Substitutions in a minibinder against a Bangiaceae COQ10 START domain protein

Target, the coenzyme Q-binding protein COQ10 START domain-containing protein from Bangiaceae: MVKFSKTLHVAASRSRCFELLRDWSRASSWDPAIVESTKVPGQPTDAFGVGTKWNIQFQPSPDSKPMSVDYTTTTYDAGEAGTKSILGFTGNATFVRSIDTLEMTDAPGANGVPGTDVSYTADVRLRYLLAPFSFTLQGKMDDMAEPAMEGLQKFCDKNLV

Starting binder, 86 residues: NLSDEEKDKRFIRFIKRMAAKFLKLLRKVLKGASPSEIESIKNAADFIIDLFESFVEKNASDKIKDELLDFLDDLKDKVDEIIAEN

Predicted complex (target, then binder):
Amino acid sequence: MVKFSKTLHVAASRSRCFELLRDWSRASSWDPAIVESTKVPGQPTDAFGVGTKWNIQFQPSPDSKPMSVDYTTTTYDAGEAGTKSILGFTGNATFVRSIDTLEMTDAPGANGVPGTDVSYTADVRLRYLLAPFSFTLQGKMDDMAEPAMEGLQKFCDKNLV
Amino acid sequence: NLSDEEKDKRFIRFIKRMAAKFLKLLRKVLKGASPSEIESIKNAADFIIDLFESFVEKNASDKIKDELLDFLDDLKDKVDEIIAEN
Repeated sequence: MVKFSKTLHVAASRSRCFELLRDWSRASSWDPAIVESTKVPGQPTDAFGVGTKWNIQFQPSPDSKPMSVDYTTTTYDAGEAGTKSILGFTGNATFVRSIDTLEMTDAPGANGVPGTDVSYTADVRLRYLLAPFSFTLQGKMDDMAEPAMEGLQKFCDKNLV
Repeated sequence: NLSDEEKDKRFIRFIKRMAAKFLKLLRKVLKGASPSEIESIKNAADFIIDLFESFVEKNASDKIKDELLDFLDDLKDKVDEIIAEN
């Protein structure tokens, strides 16, 4: 449908990246289109696995008002040593569905410095009979994705490097 | 070969038909919505109409573009009316 993918490098271990990025209540700290992000009340503060629910207030442009997106963690795989870590989140909004996937792969730097390649993929679908407008959605997503990925890089660097 | 005038008529018909289907969908979505969901649904509807406007800007001929954009601006007012009914 409508897709975006970008890979970032973070000078930190894969496990530290996973522990930071599993917490989607912090998404408003890195994506400028997210004006508020919360773990849905009534869930343990230390729960992050499959089934964990989040609410995101998403503002697609400065000229628009926020819409609510209900996300669920749908993939939670810390991975064994020498493998990938995977986080998956499925979002439902009134007219949009999104699958956001973060894949984290060991990528040590020079001289054994810890490092991780973080690959962010978003697969966004217009719901119902709105599919003919998907390519204009692609343009809007591309415009939002660049600032979000710059923010994600800075967020990871600030918290992990 | 379709004339430019016939292509324009087909494009107008398409936009108006999609707008009508969208309003029917909006009424269905609102039927079960809680009061706390209404503002988010309105904002989501405005986003969809912005997608319709972007589509018109890219694809409509110059002859019909402004008229269709005005129609879509009026569609935002119609959304407000439908929400007020609930």

The site was largely hydrophobic, comprising target loop residues Pro60, Phe95, Leu130 and Phe133, strand residues Met67 and Leu126, and a helix bearing Thr136, Leu137 and Lys140. Binder helix 1 lay against target Phe95 and Phe133, while helix 2 ran from target Pro66 to Thr136. All structures and binding effects described here were computed, not measured. Each variant was compared with the template, the best design up to that point.

1. Scoring L51P suggested much poorer binding. Binder Leu51, in helix 2, had packed against target Leu126, Leu137 and Lys140. Proline no longer reached Leu126, and binder Ile41, Phe47 and Ile48 also lost contacts. Lacking a backbone NH, proline probably distorted the helix.

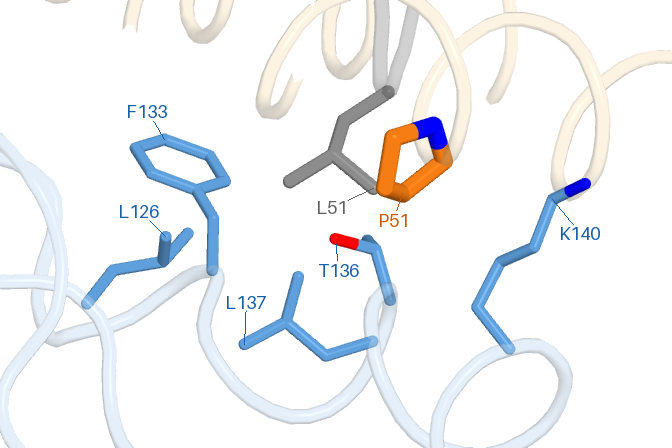
L51P near target Leu126, Leu137 and Lys140, with the old side chain gray, the new one orange and target residues blue. These views use one predicted model apiece and draw its polar contacts as dashes; a bond that most other predictions lack is treated as absent in the text.

2. Introduced together into the template, L26Y, A44M and F52L produced a predicted loss in binding. In helix 2, Met44 extended alanine's contacts to target Ala93 and Thr94, while Leu52 kept target Phe133 but gave up Leu130. Tyr26, like leucine, only grazed target Phe95. Crowding at 44 or thinner packing at 52 could have been responsible.

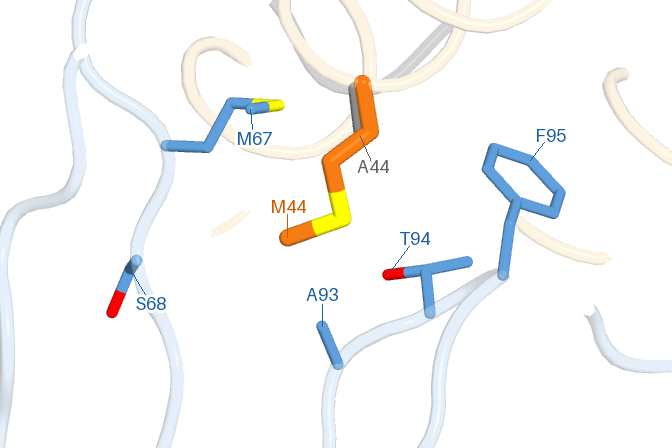
A44M beside target Met67, Ala93, Thr94 and Phe95.

3. As a result of K21L, I48L and F55Y, predicted affinity was lost. Leu21 stayed at the margin near target Leu129, and Leu48 retained isoleucine's contacts with target Phe95 and Leu130. Tyr55 lost target Thr136, and binder Leu25 left Phe95. No single cause could be assigned.

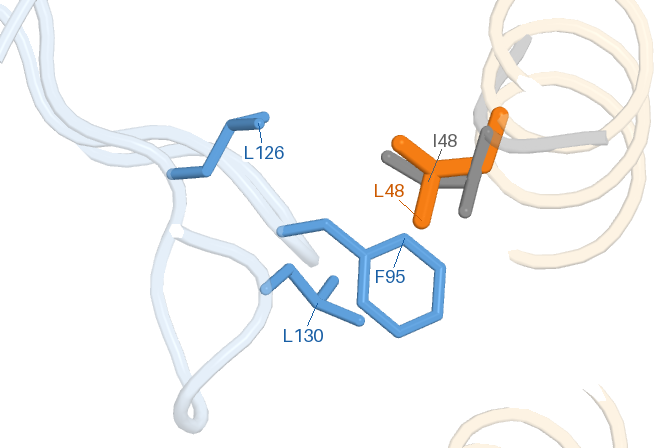
I48L with target Phe95, Leu126 and Leu130.

4. Scoring N43W suggested far weaker binding. Binder Asn43, in helix 2, had rested on target Lys65 and Pro66 and hydrogen-bonded to the Pro66 backbone. The variant could not be placed reliably, perhaps because the bulky indole neither fitted there nor replaced that bond.

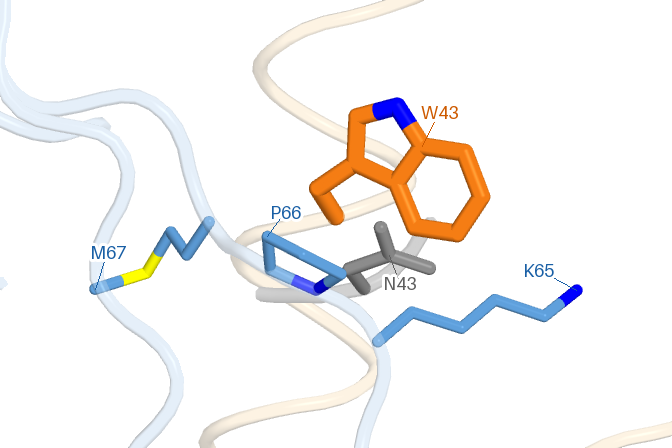
N43W near target Lys65, Pro66 and Met67.

5. In the template, F22Y produced a loss in computed binding. This helix 1 ring packed against target Phe95 before and after, so the contacts did not explain the result. The added hydroxyl may have been costly to bury in nonpolar surroundings.

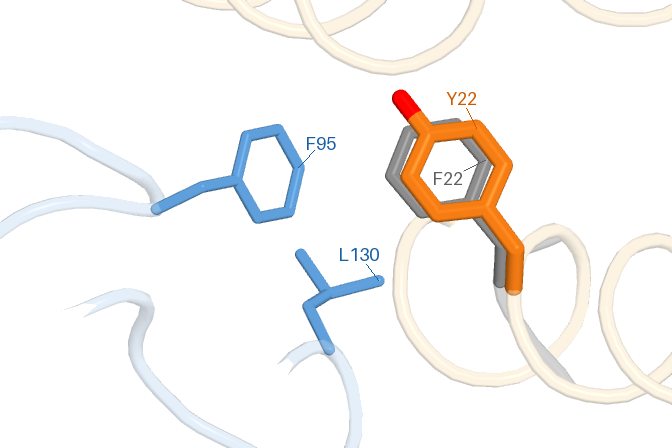
F22Y beside target Phe95 and Leu130.

6. With A44F, predicted affinity fell sharply. Binder Ala44 had sat against target Met67 and Phe95, and phenylalanine additionally reached Ala93. As with methionine in variant 2, wider contact brought no benefit, suggesting that helix 2 needed a small residue to approach closely here.

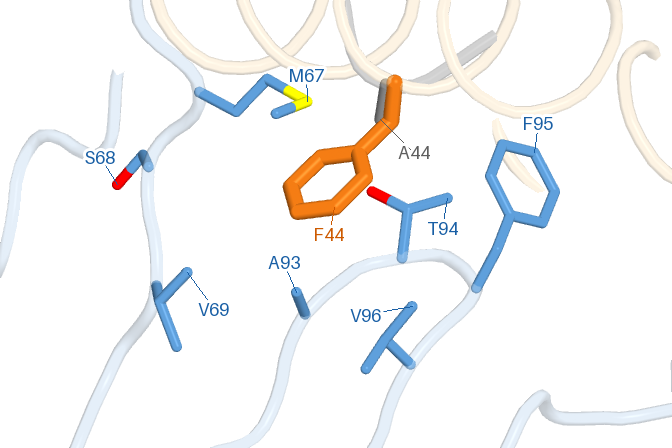
A44F among target Met67, Ala93 and Phe95.

7. Scoring I15M suggested better binding. Binder Ile15, in helix 1, had made no lasting contact with the target. Methionine packed against target Phe133, as binder Leu51 now did too. The longer, flexible chain probably reached an aromatic surface that branched isoleucine could not. This variant became the template.

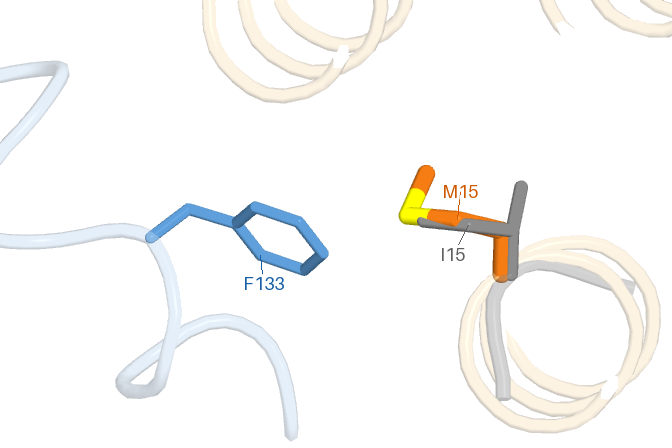
I15M beside target Phe133.

8. Introduced alone, F55Y produced essentially no net change in predicted binding. Either ring at this helix 2 position packed against target Phe133, and the hydroxyl found no partner, possibly remaining in solvent. The substitution was not retained.

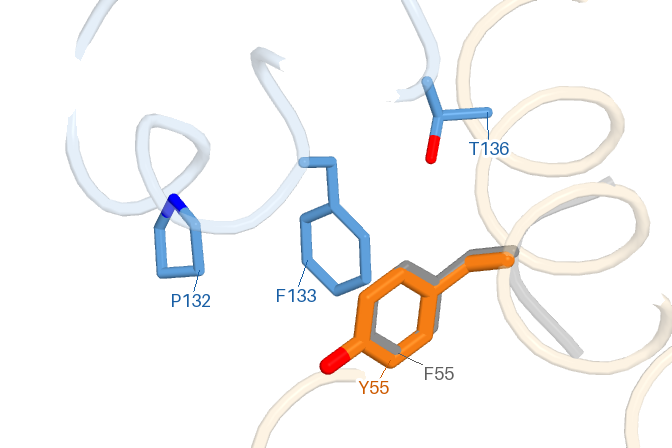
F55Y with target Pro132, Phe133 and Thr136.

9. As a result of S40A, I48Q and S54N, all in helix 2, predicted affinity was gained. Ala40 gave up serine's hydrogen bond to the target Ser68 backbone. Gln48 kept target Leu130, exchanged Phe95 for Phe133 and hydrogen-bonded to Thr136. Where serine had bonded to target Lys140, Asn54 packed against it and bonded to its backbone and to Asp143. The binder shifted: Phe14 and Met18 met target Phe135, while Phe14 and Met15 left Phe133. The amides plausibly suited the polar groups on the target helix, although no substitution was isolated. All three joined I15M in the template.

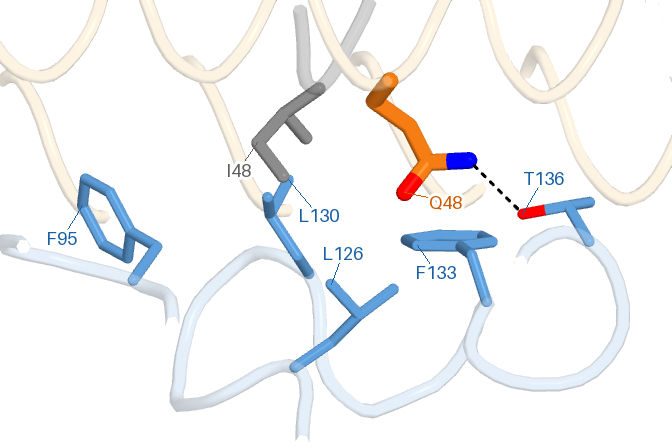
I48Q among target Phe95, Leu130, Phe133 and Thr136.

10. Scoring I41L, F52N and N54S suggested much poorer binding, and no dependable arrangement was found. In the template, Ile41 had packed against target Phe95, and Phe52 against Phe133 and Thr136. Losing that ring, or the Asn54 bonds to target Lys140 and Asp143, could have undermined helix 2 binding.

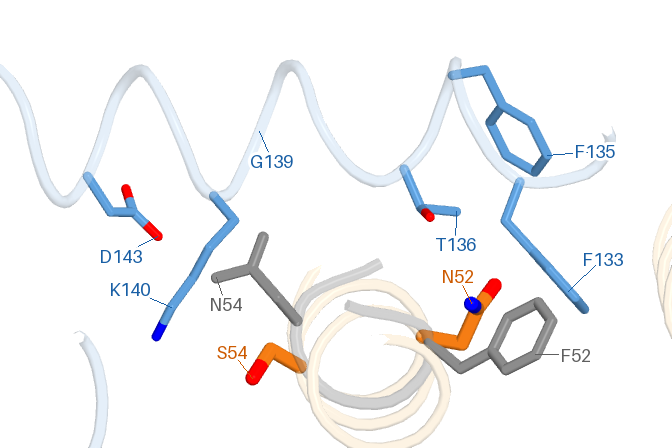
F52N and N54S near target Phe133, Thr136, Lys140 and Asp143.

11. Placed in helix 2 of the template, E39H, I41H and D50E produced a large predicted loss in binding. His39 lost a faint contact with target Lys65, and His41 traded packing on target Phe95 for a hydrogen bond to Thr94. Glu50 preserved the salt bridge to target Lys140 and also bonded to Ser64. The binder moved, its Phe14 and Met18 leaving target Phe135; the new polar bonds apparently did not compensate.

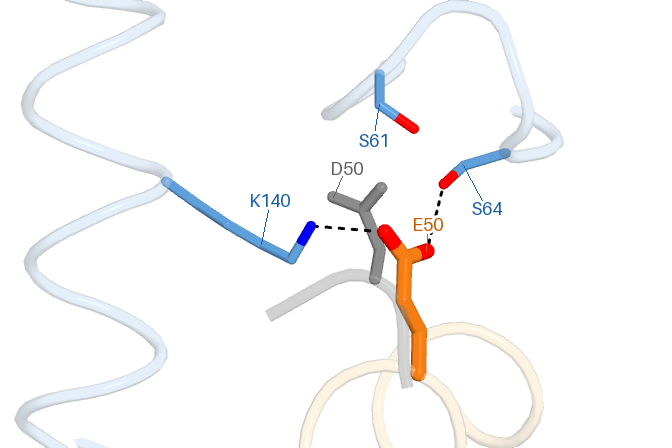
D50E with target Ser61, Ser64 and Lys140.

12. With I12K, M18Q and N54S, modelled affinity dropped steeply, and the complex was too uncertain to interpret. Binder Ile12 had lain outside the interface, whereas Met18 had packed against target Phe133 and Phe135, for which polar glutamine was probably a poor partner. As in variant 10, serine may have been too short to preserve the Asn54 bonds.

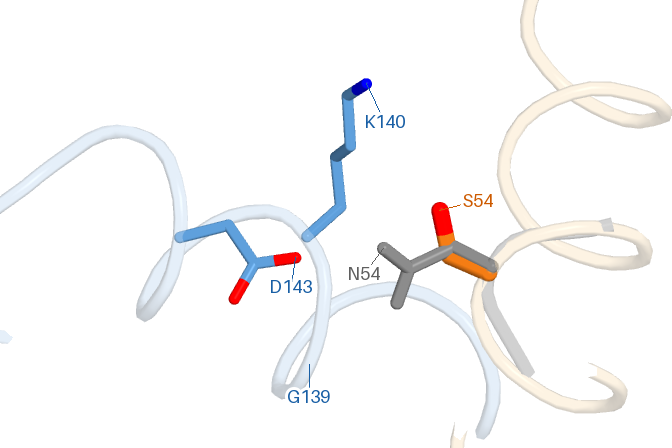
N54S, overlaid on the template's pose, near target Gly139, Lys140 and Asp143.

13. Scoring F14Y, F22Y and F52Q suggested far weaker binding. Tyr14 only brushed target Phe135, on which phenylalanine had packed, and Tyr22 moved from target Leu129 to Leu130. Gln52 bonded to the target Phe133 backbone but lost Thr136. The binder repositioned and further helix 1 contacts disappeared, consistent with added polarity disturbing a hydrophobic face.

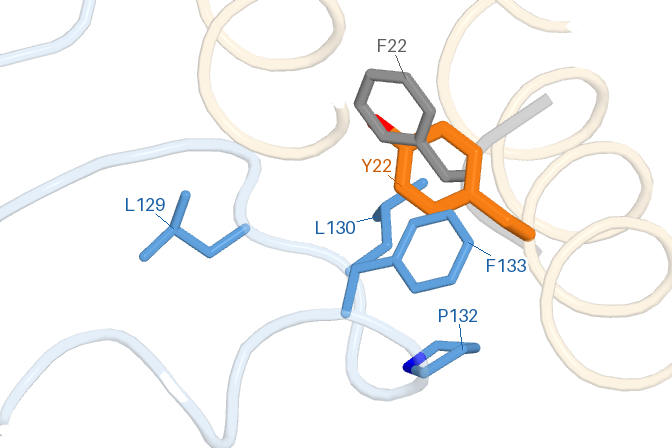
F22Y among target Leu129, Leu130 and Phe133.

14. Introduced into the template, Q48R produced a severe loss in predicted binding, with no trustworthy placement of the binder. Gln48 had packed against target Leu130 and Phe133 while bonding to Thr136. A longer, charged side chain was probably hard to accommodate between those nonpolar residues.

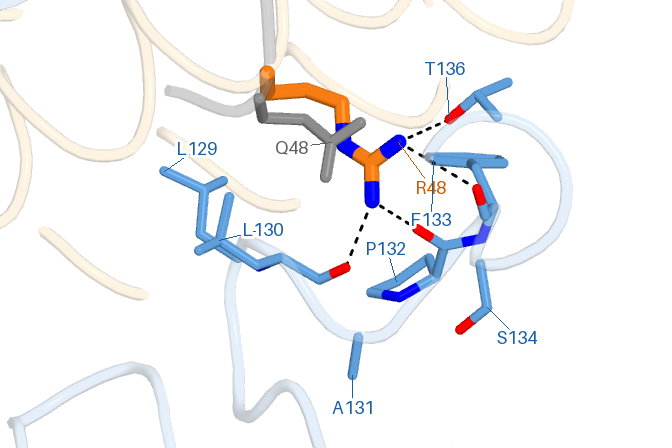
Q48R near target Leu130, Phe133 and Thr136.

15. As a result of F22L, L26P and D50E, much predicted affinity was lost. Leu22 kept target Phe133 but not Leu129, and Pro26, replacing a peripheral leucine, may have disrupted helix 1. Glu50 met target Ser64 and, unlike in variant 11, formed no salt bridge with Lys140.

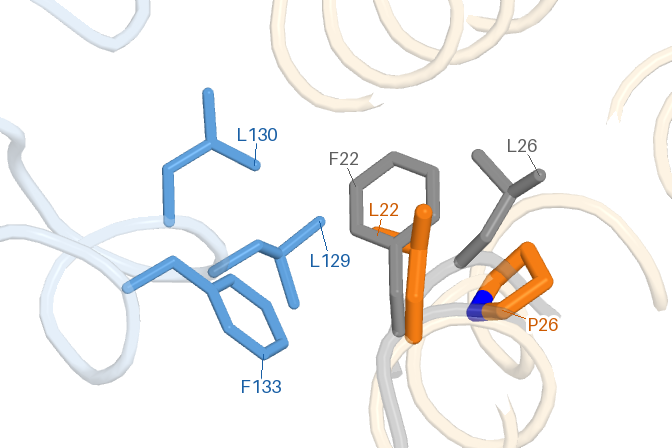
F22L and L26P with target Leu129, Leu130 and Phe133.

16. Scoring F14L, M18I and Q48L suggested poorer binding. Leu14 touched target Phe133 as well as Phe135, while Ile18 lost Phe135. Leu48 turned to target Phe95, abandoning Leu130, Phe133 and the Thr136 hydrogen bond, and the binder shifted. Glutamine may have helped fix the template's orientation, though the effects were not separable.

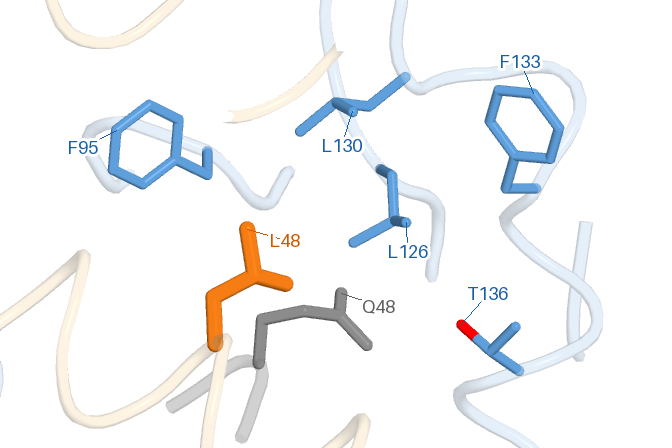
Q48L among target Phe95, Leu130, Phe133 and Thr136.

17. Added to the template, F22I, N43F and L51I produced a large loss in computed binding. Ile22 lost target Leu129, and Ile51 kept leucine's partners. Phe43 replaced a marginal asparagine and packed against target Phe58, Pro60 and Met67, while binder Phe47 lost Met67. Bulk at 43 may again have interfered, as in variant 4.

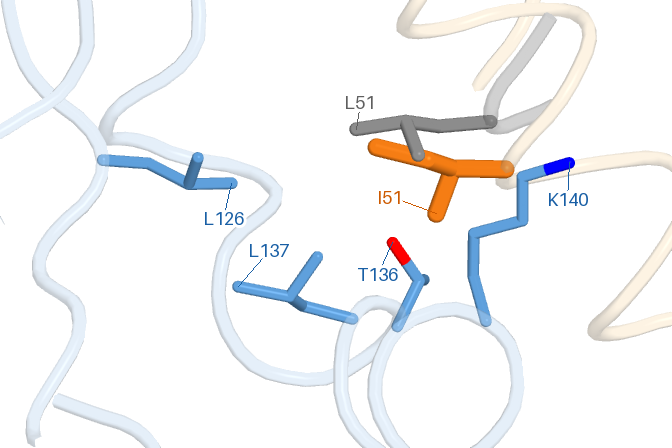
L51I with target Leu126, Thr136, Leu137 and Lys140.

The best design was variant 9, carrying I15M, S40A, I48Q and S54N. It was predicted to bind far better than the starting binder, through a confidently modelled interface.

Final binder: NLSDEEKDKRFIRFMKRMAAKFLKLLRKVLKGASPSEIEAIKNAADFQIDLFENFVEKNASDKIKDELLDFLDDLKDKVDEIIAEN

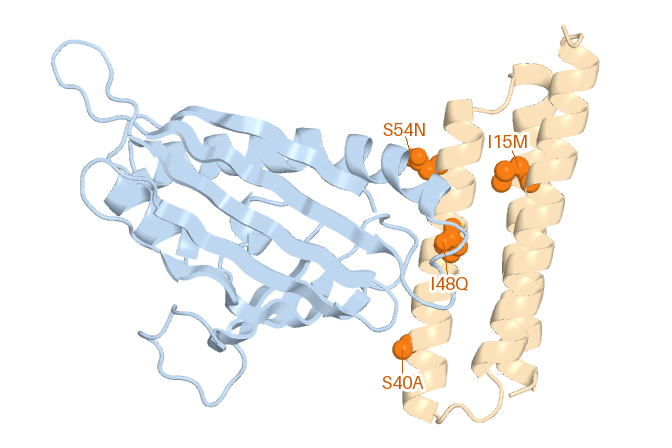
The final complex, with the target pale blue, the binder pale orange and side chains differing from the start as orange spheres.

For this target, the predictions favored a hydrophobic face with a few well-placed polar groups. In binder helix 1, Phe14, Met18, Phe22 and Leu25 covered target Leu129, Phe133 and Phe135. Methionine was favored at 15, although its direct contact did not persist. In helix 2, Ile41 and a small Ala44 met target Phe95, Phe47 met Pro60 and Met67, and Leu51, Phe52 and Phe55 surrounded Thr136.

The favored polar residues were neutral amides at binder positions 48 and 54, introduced together with Ala40 and bonding to target Thr136, Lys140 and Asp143. Binder Asp50 and Lys58 supplied complementary charges for target Lys140 and Asp143, respectively.

Single substitutions argued against proline at binder position 51, large aromatics at 43 and 44, a hydroxyl on the ring at 22 and arginine at 48, whereas tyrosine was tolerated at 55 in an earlier template. Combined substitutions suggested, less firmly, avoiding polar residues at 18, 41 and 52 and a return to serine at 54.